# Fitting a minibinder to a lasso peptide biosynthesis B2 protein

The surface in question combines two stretches of β-strand with their neighbouring loops and helices, and mixes aromatic and aliphatic side chains with scattered charges. It belongs to the lasso peptide biosynthesis B2 protein of an unclassified Sphingopyxis.

Target sequence: MRHAKGNRLHADLPCAASIYRPRSSLRYCAIGERIIFLDIAASRYFLLEGRAAGYFSDFLAGESSPEAVSWLTEQGLIERGEPAVPTFLPTVATSSLLEGPLPPPRIATVVEMLAAQALARRRVKREQMSTLFMPSPDGLSDIGECIPLIAAFQRAARYSQAQDQCLANAVALRSMLARRSLRSTLVIGVRLPFAAHCWVQSGDYLLSDPLDRVMNFEPIAAVS

The starting minibinder has 86 residues and no reliably predicted position on the target.

Starting sequence: MDLEELIKELKKKYNSDFTLFDEDTEYYGDTIIYIFKFSDDDGNILTVYEVFRRNDDGSIITYFFYKFRDPNIDSDIIYIEDPPSE

Folding the sequences together gives this model.
């Protein structure tokens, strides 16, 4: 029998890795021996440990056993479908615009930022993360052009009483950058013991946070 | 959300009545974890972790972990409820 014939191609077609993918709403990262998940359709976190974490890790490595595939499918963690698009990973941030000098913001821009934050808070309550995680329109990566908005963003934080609304604030900042044709990446990061944080960056510059706030979080989801 | 509200939601999620049978407390530096174990009539165990953690600025973060274990299943998914943001 000749191995170059099309029969060989048909016999090799069905492998577990090529017909299964992680459920499309899931974002995940590994921290130690645990795998943390974010379901952007349900806006919910969960994690796997022990054998369950092993099953998922082996699946990602293309080394799934039949029992692992069965369990992962039963739990809704993987599904049949086209191979997943590789997960976007943000550039590791090395600097923050908030840690450098910023000009005084224009009052009109601060008011615009506060309005955008109020709108974003309503959007976060009404919309799934999957809707909030839509890519921005094309734009420029220009740190200098971001500075006036970041100055306004910093000033706006002084007037907000809802200090722990990092997702809404990131969505607002990103929308104002997009309106000015400036590219940005929205990132959600997690850590253990469990906490989540959301920030905005452009390339390796943080726009929304000081570096020491972000460096303890592992990115779990990002969109540019 | 508080513990009572979470238990009501979990009774609906798992279609079960849960009876508390164990409580414990663990201390980890800046973190206190209250552990509540419930059982149902089928032998399933719901474990709820109520976490209190002190941040560096002195503020207190609270949230829940929980897991539901069918005694015939060897693997667990741990769900996180009211996750904190920092």
């Amino acid at each position: 029998m000749r191995h170059a014939k099309g029969n060989r191609l048909h016999a090799d077609l069905p492998c577990a890795a090529s017909i299964y993918r992680p459920r499309s709403s899931l974002r995940y990262c590994a921290i130690g021996e645990r795998i943390i998940f974010l379901d952007i359709a349900a806006s919910r976190y969960f994690l796997l440990e022990g054998r369950a974490a092993g099953y998922f890790s082996d699946f990602l490595a293309g080394e799934s056993s039949p029992e692992a595939v069965s369990w992962l499918t039963e739990q809704g963690l993987i599904e049949r479908g086209e191979p997943a698009v590789p997960t976007f990973l943000p550039t590791v941030a090395t600097s923050s615009l908030l840690e450098g000098p910023l000009p005084p913001p224009r009052i009109a821009t601060v008011v615009e930022m506060l309005a955008a934050q109020a709108l974003a808070r309503r959007r976060v309550k009404r919309e799934q993360m999957s809707t909030l995680f839509m890519p921005s329109p094309d734009g420029l990566s220009d740190i200098g052009e971001c500075i006036p908005l970041i100055a306004a963003f910093q000033r706006a934080a002084r007037y907000s009483q809802a200090q722990d609304q990092c997702l809404a604030n990131a969505v607002a900042l990103r929308s104002m950058l997009a309106r000015r044709s400036l590219r940005s990446t929205l990132v959600i990061g997690v850590r253990l013991p469990f906490a989540a944080h959301c920030w905005v960056q452009s390339g390796d510059y943080l726009l929304s946070d000081p570096l020491d706030r972000v460096m303890n979080f592992e990115p779990i989801a990002a969109v540019s | 959300m508080d513990l009572e509200e979470l238990i009501k939601e979990l009774k609906k999620k798992y279609n079960s009545d849960f009876t508390l049978f164990d409580e414990d407390t663990e201390y980890y530096g800046d973190t206190i974890i209250y552990i509540f174990k419930f059982s149902d009539d089928d032998g399933n165990i719901l474990t709820v972790y109520e976490v209190f953690r002190r941040n560096d600025d002195g503020s207190i973060i609270t949230y829940f972990f929980y897991k539901f274990r069918d005694p015939n299943i060897d693997s667990d998914i741990i769900y996180i409820e009211d996750p904190p943001s920092e």

All structures and effects on binding described here are computed predictions, and none has been measured. Each design is made from, and compared with, the best one so far, the incumbent.

## 1. I80->K

The predicted effect of I80->K, in the binder's fifth strand, is negative. A branched hydrophobic side chain becomes long and charged, but neither version docks convincingly, so contacts cannot explain the result. The starting design remains the incumbent.

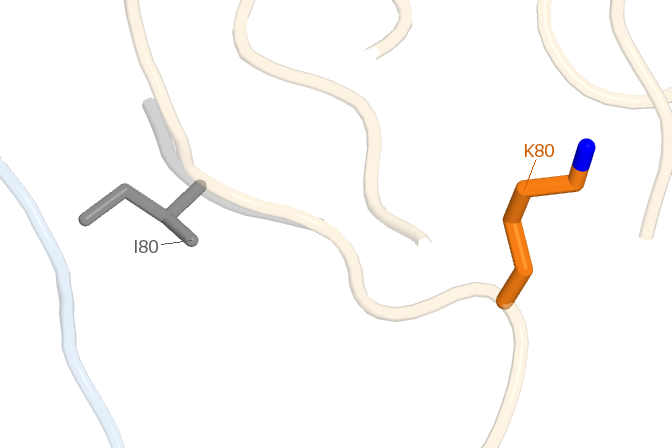
I80->K, with the old binder laid onto the new pose, the old side chain gray and the new orange; target residues, blue in close-ups, are too distant to appear. Only one of the repeated predictions is pictured each time, with dashes for its possible hydrogen bonds; the text goes by what most predictions agree on, which may be fewer bonds.

## 2. I78->L/I80->K

I78->L/I80->K also has a negative predicted effect. Adding a leucine on the same strand does not rescue the lysine, and there is still no dependable interface to inspect.

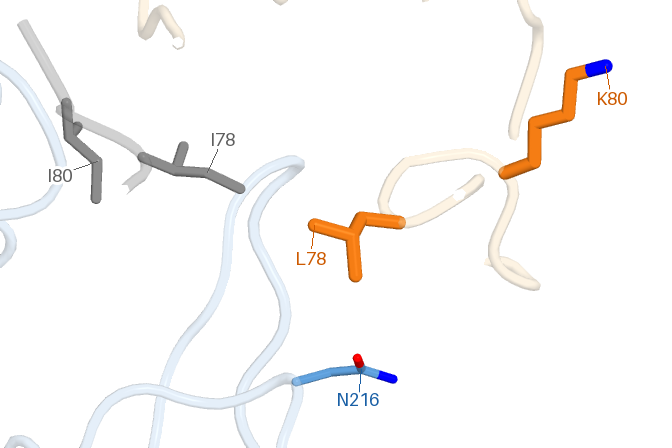
I78->L/I80->K near target N216, with the old binder laid onto the new pose.

## 3. I80->V/E86->V

For I80->V/E86->V the predicted effect is positive, and this becomes the incumbent. A defined complex now appears. Binder V80 makes a main-chain hydrogen bond with target Y45, as paired strands do, and rests against target Y45 and F194. At the binder's C-terminus, V86 grazes target Q163, C166, A195, A196 and H197. A smaller residue may fit the aromatics better, or the tail may benefit from losing a charge; the two changes are not tested separately.

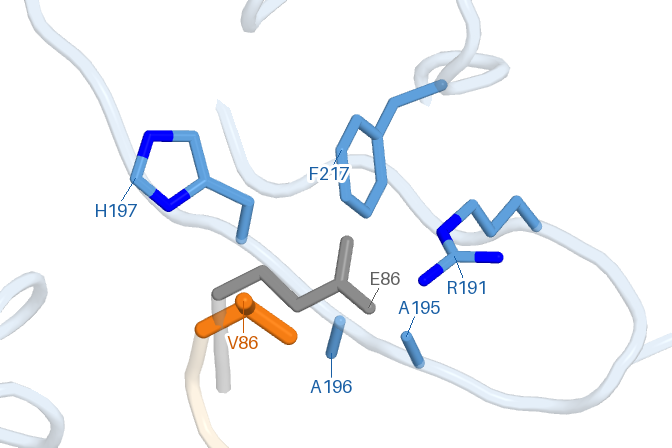
E86->V beside target R191, A195, A196, H197 and F217.

## 4. D76->S/Y79->F

D76->S/Y79->F comes out negative in the prediction. In the incumbent, loop residue D76 shares a backbone hydrogen bond with target E49 despite their like charges, and binder Y79 lies against target F46. Removing the charge and the tyrosine hydroxyl looks mild, yet the binder's placement becomes uncertain. Either change could be responsible.

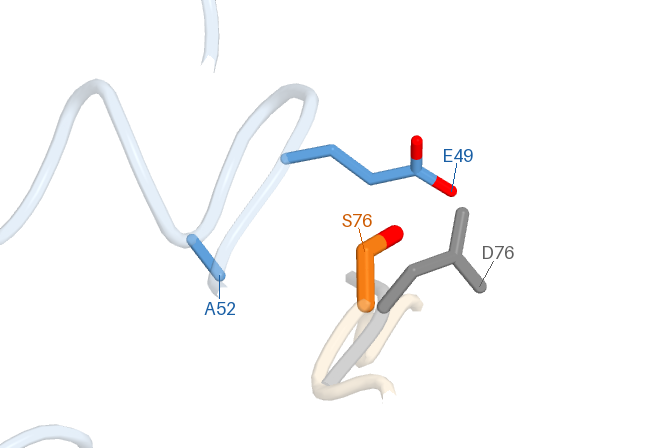
D76->S with target E49 and A52.

## 5. Y79->W

Y79->W alone has a negative predicted effect. The tyrosine lies against target F46, whereas with tryptophan no trustworthy arrangement emerges. Perhaps the larger ring is hard to accommodate in this particular background. The incumbent stays.

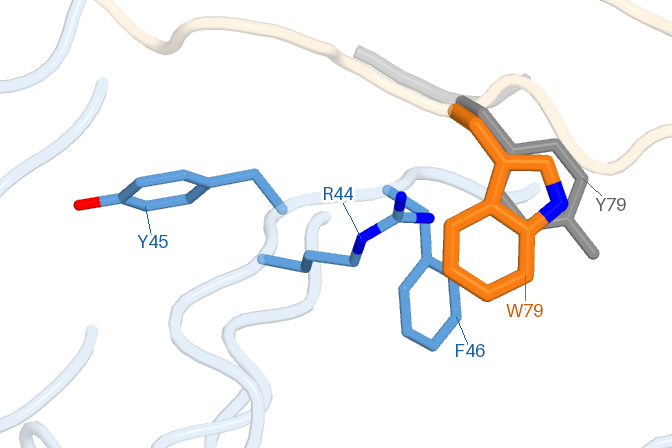
Y79->W next to target R44, Y45 and F46.

## 6. Y79->W/S85->M

With Y79->W/S85->M the predicted effect is strongly positive, and both changes are carried forward. Binder W79 covers target R44 as well as F46. In the tail, S85 had hydrogen-bonded to the backbone of target D164; M85 instead settles against target C166 and A196, and binder V86 gains a backbone hydrogen bond to target R213. Binder Y63 trades its hydrogen bond to target F194 for packing, while target E49 loses a salt bridge to binder K67 and its backbone bond to binder D76.

Only the methionine separates this from design 5, so it makes the difference when tryptophan is present, plausibly by giving the tail a nonpolar anchor. Whether the tryptophan itself helps remains open.

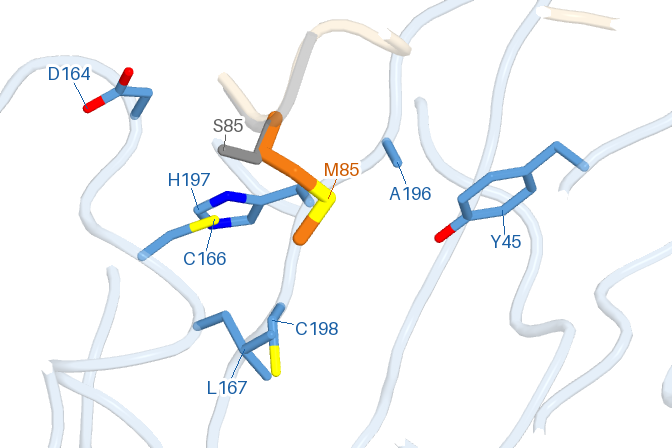
S85->M among target Y45, D164, C166, L167, A196, H197 and C198.

## 7. R53->E/I78->L

The prediction for R53->E/I78->L is strongly negative. Binder R53, in the third strand, sits near the like-charged target R191, touches target P193 and hydrogen-bonds to the backbone of target F194. Binder I78 pairs with target L47 and leans on both it and E49. Reversing the charge looks attractive, but the double change leaves no reliable complex to interpret.

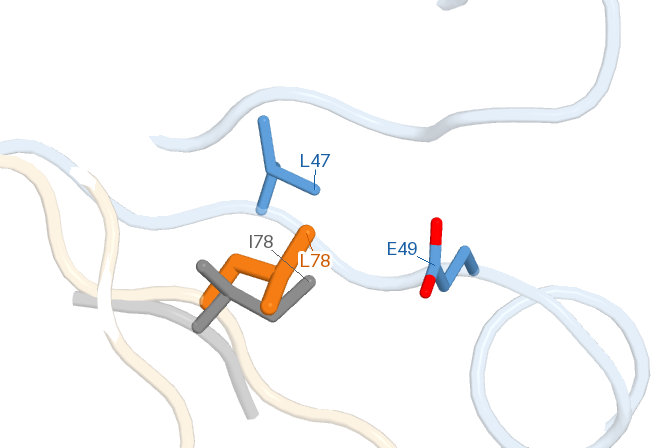
I78->L with target L47 and E49.

## 8. S75->P

S75->P has a strongly negative predicted effect. The loop serine only brushes target W71 and Q75, and proline keeps no lasting contact. Binder D74 loses its hydrogen bond to target W71, binder I77 leaves target F46, and binder R53 loses its bond to target F194. Target E49 regains its salt bridge with binder K67, but now lies close to the acidic binder D76. Proline's restricted backbone probably distorts the approach to the fifth strand.

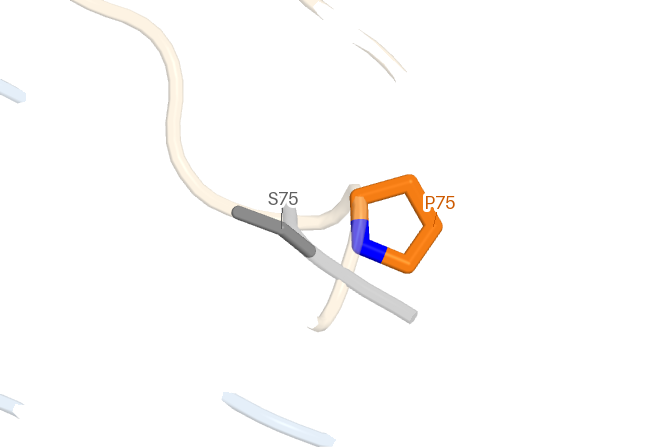
S75->P, with the old binder laid onto the new pose and no target residue near enough to draw.

## 9. V80->S/V86->I

V80->S/V86->I gives a strongly negative prediction. The incumbent's valines both make main-chain bonds and nonpolar contacts: V80 lies against target Y45 and F194, and V86 against target A195 and F217. With the changes, the docking is no longer well defined. Serine gives up hydrophobic surface and strand preference, while isoleucine may crowd the tail; either could matter.

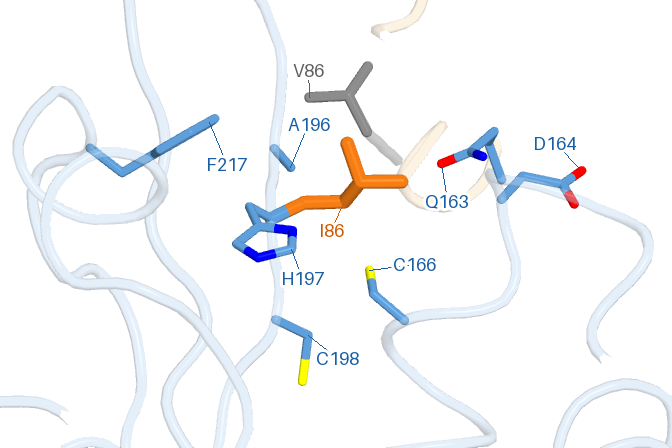
V86->I with target Q163, D164, C166, A196, H197, C198 and F217.

## 10. W79->L/M85->L

The predicted effect of W79->L/M85->L is strongly negative. No credible binding mode replaces the one in which W79 meets target R44 and F46, and M85 meets target C166 and A196. Leucine is hydrophobic too, but lacks tryptophan's flat face and methionine's flexible reach, so shape seems to matter at one or both positions.

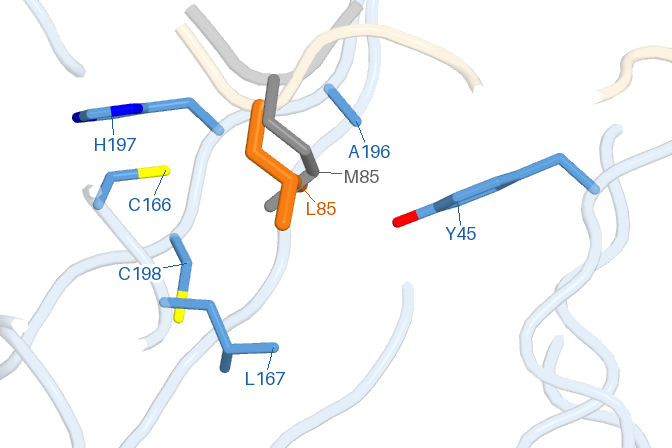
M85->L with target Y45, C166, L167, A196, H197 and C198.

## 11. S75->A

For S75->A the predicted effect is positive, making it the new incumbent. Where serine skimmed the surface, alanine nestles against target A52, Y55 and W71, all in helices. A methyl group apparently suits this largely nonpolar patch better than a hydroxyl, enough to offset the lost hydrogen bond from binder D74 to target W71.

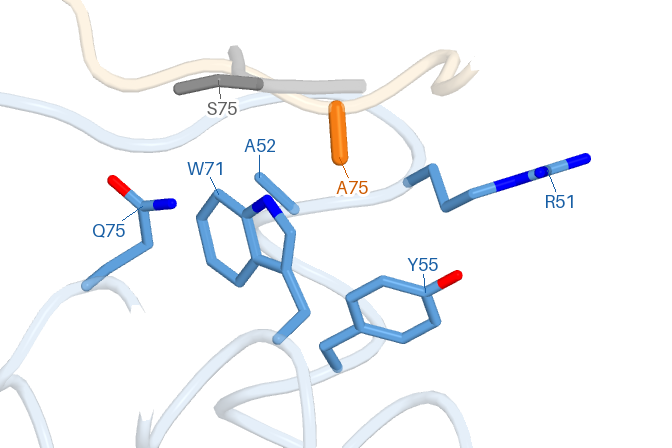
S75->A with target R51, A52, Y55, W71 and Q75.

## 12. Y63->F/D74->T

Y63->F/D74->T is predicted to be essentially neutral and is not kept. Either ring at binder position 63, in the fourth strand, contacts target F194, suggesting that the hydroxyl is dispensable. Binder T74 grazes target R51, as aspartate did, along with target Y55 and E67. Binder A75 adds contact with target R51, without net benefit.

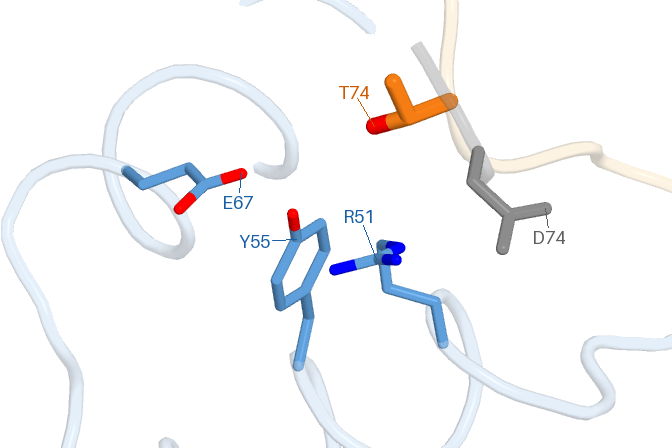
D74->T near target R51, Y55 and E67.

## 13. I78->L

On its own, I78->L has a negative predicted effect. Leucine keeps the backbone bond and packing with target L47 but loses contact with target E49. Isoleucine's β-branched shape probably suits both the strand and this surface better, and it stays.

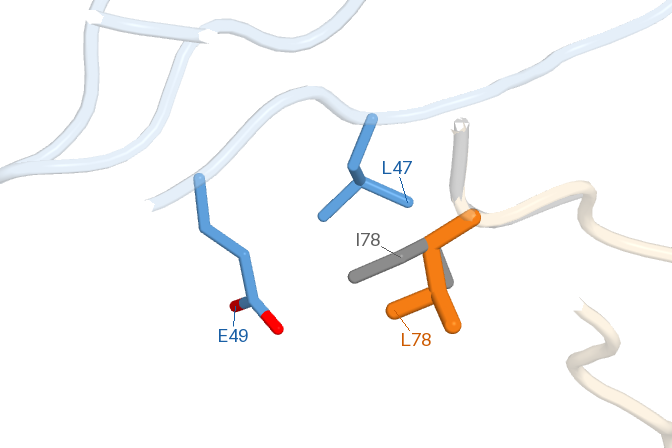
I78->L alongside target L47 and E49.

## 14. W79->I/V80->S

With W79->I/V80->S the prediction is strongly negative. The changes remove the ring lying on target R44 and F46 and the valine facing target Y45 and F194, and the binder can no longer be placed with confidence. Both designs containing S80 fare badly, which casts suspicion on serine without isolating it.

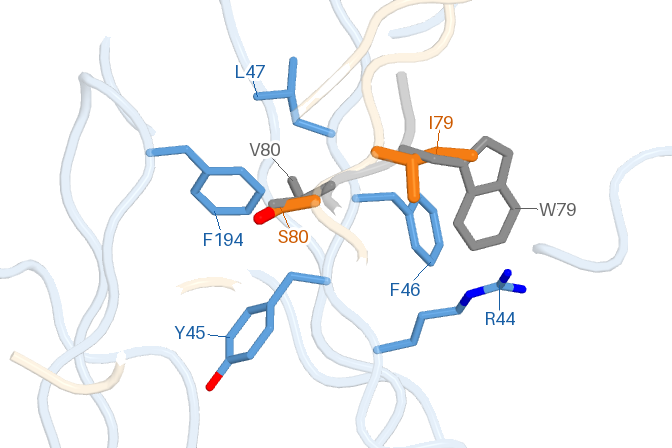
W79->I/V80->S with target R44, Y45, F46, L47 and F194.

## 15. D17->N/R53->E

D17->N/R53->E has a strongly negative predicted effect. Binder loop position 17 makes no persistent target contact before or after. Binder E53 forms a salt bridge with target R191 but gives up arginine's hydrogen bond to the backbone of target F194. These contacts do not readily explain so large a decline.

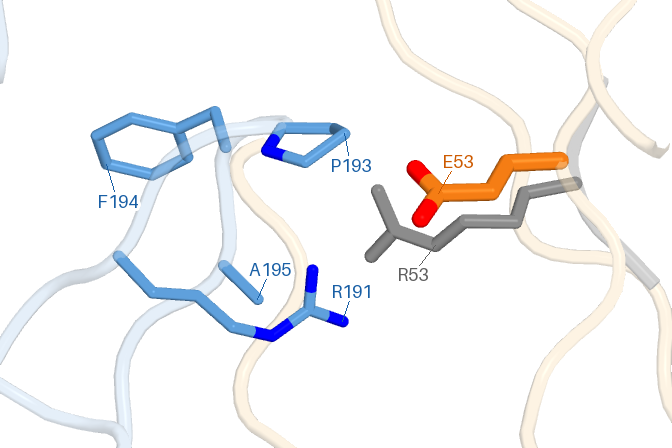
R53->E with target R191, P193, F194 and A195.

## 16. R53->E/D76->Y

R53->E/D76->Y leaves the prediction about unchanged, so the incumbent stands. Binder E53 again pairs with target R191. Binder D76 had only glancing contact with target L48, A52 and W71, whereas Y76 lies against target E49 and hydrogen-bonds to it. Tyrosine may offset a cost of E53, or N17 may have been the liability in design 15.

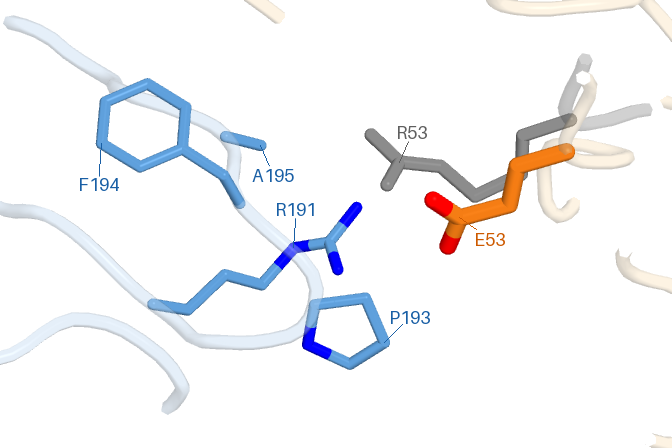
R53->E near target R191, P193, F194 and A195.

## 17. A75->V/P84->T

The predicted effect of A75->V/P84->T is strongly negative. Valine keeps alanine's contacts and adds target R51. Binder P84 had rested on target F194 and A195, with a backbone bond to A196; threonine touches target D164 instead. The tail rearranges: M85 reaches target I188, and V86 leaves target F217 and gains a backbone bond to target H197. This points toward the loss of proline, although crowding by valine cannot be excluded.

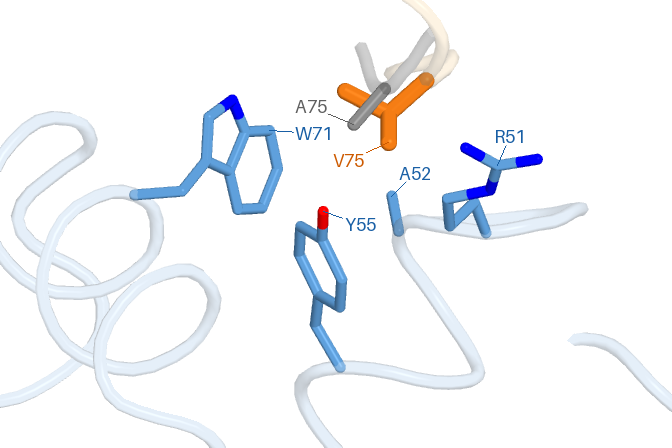
A75->V with target R51, A52, Y55 and W71.

## What this target wants from a binder

Design 11 is the best overall, carrying S75->A/Y79->W/I80->V/S85->M/E86->V. Its predicted binding is far better than the start's, and its interface is modelled with confidence.

Final sequence: MDLEELIKELKKKYNSDFTLFDEDTEYYGDTIIYIFKFSDDDGNILTVYEVFRRNDDGSIITYFFYKFRDPNIDADIIWVEDPPMV

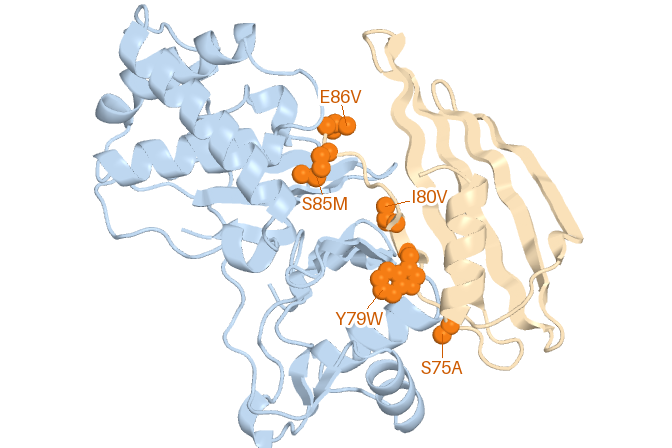
The final complex, with the target pale blue, the binder pale orange and side chains that differ from the start as orange spheres.

The predictions favor a binder strand that pairs with target Y45 and L47, with isoleucine at 78, valine at 80 and a broad aromatic at 79, where tryptophan succeeds only alongside M85. On either side, binder I77 meets target F46, L48, W71 and Q75, and binder E81 forms a salt bridge with target R44.

They also favor a nonpolar tail: P84 and V86 hydrogen-bond to the backbone of target A196, and a flexible methionine at 85 reaches target C166. Binder Y63, F65 and P83 gather around target F194, while a small alanine at 75 suits the helical patch.

The predictions disfavor proline at 75, leucine at 78 and lysine at 80. On the less certain evidence of paired changes, they also disfavor serine at 80, aliphatic residues at 79 and replacing P84 or M85. No design that adds a salt bridge to target R191 brings a predicted gain.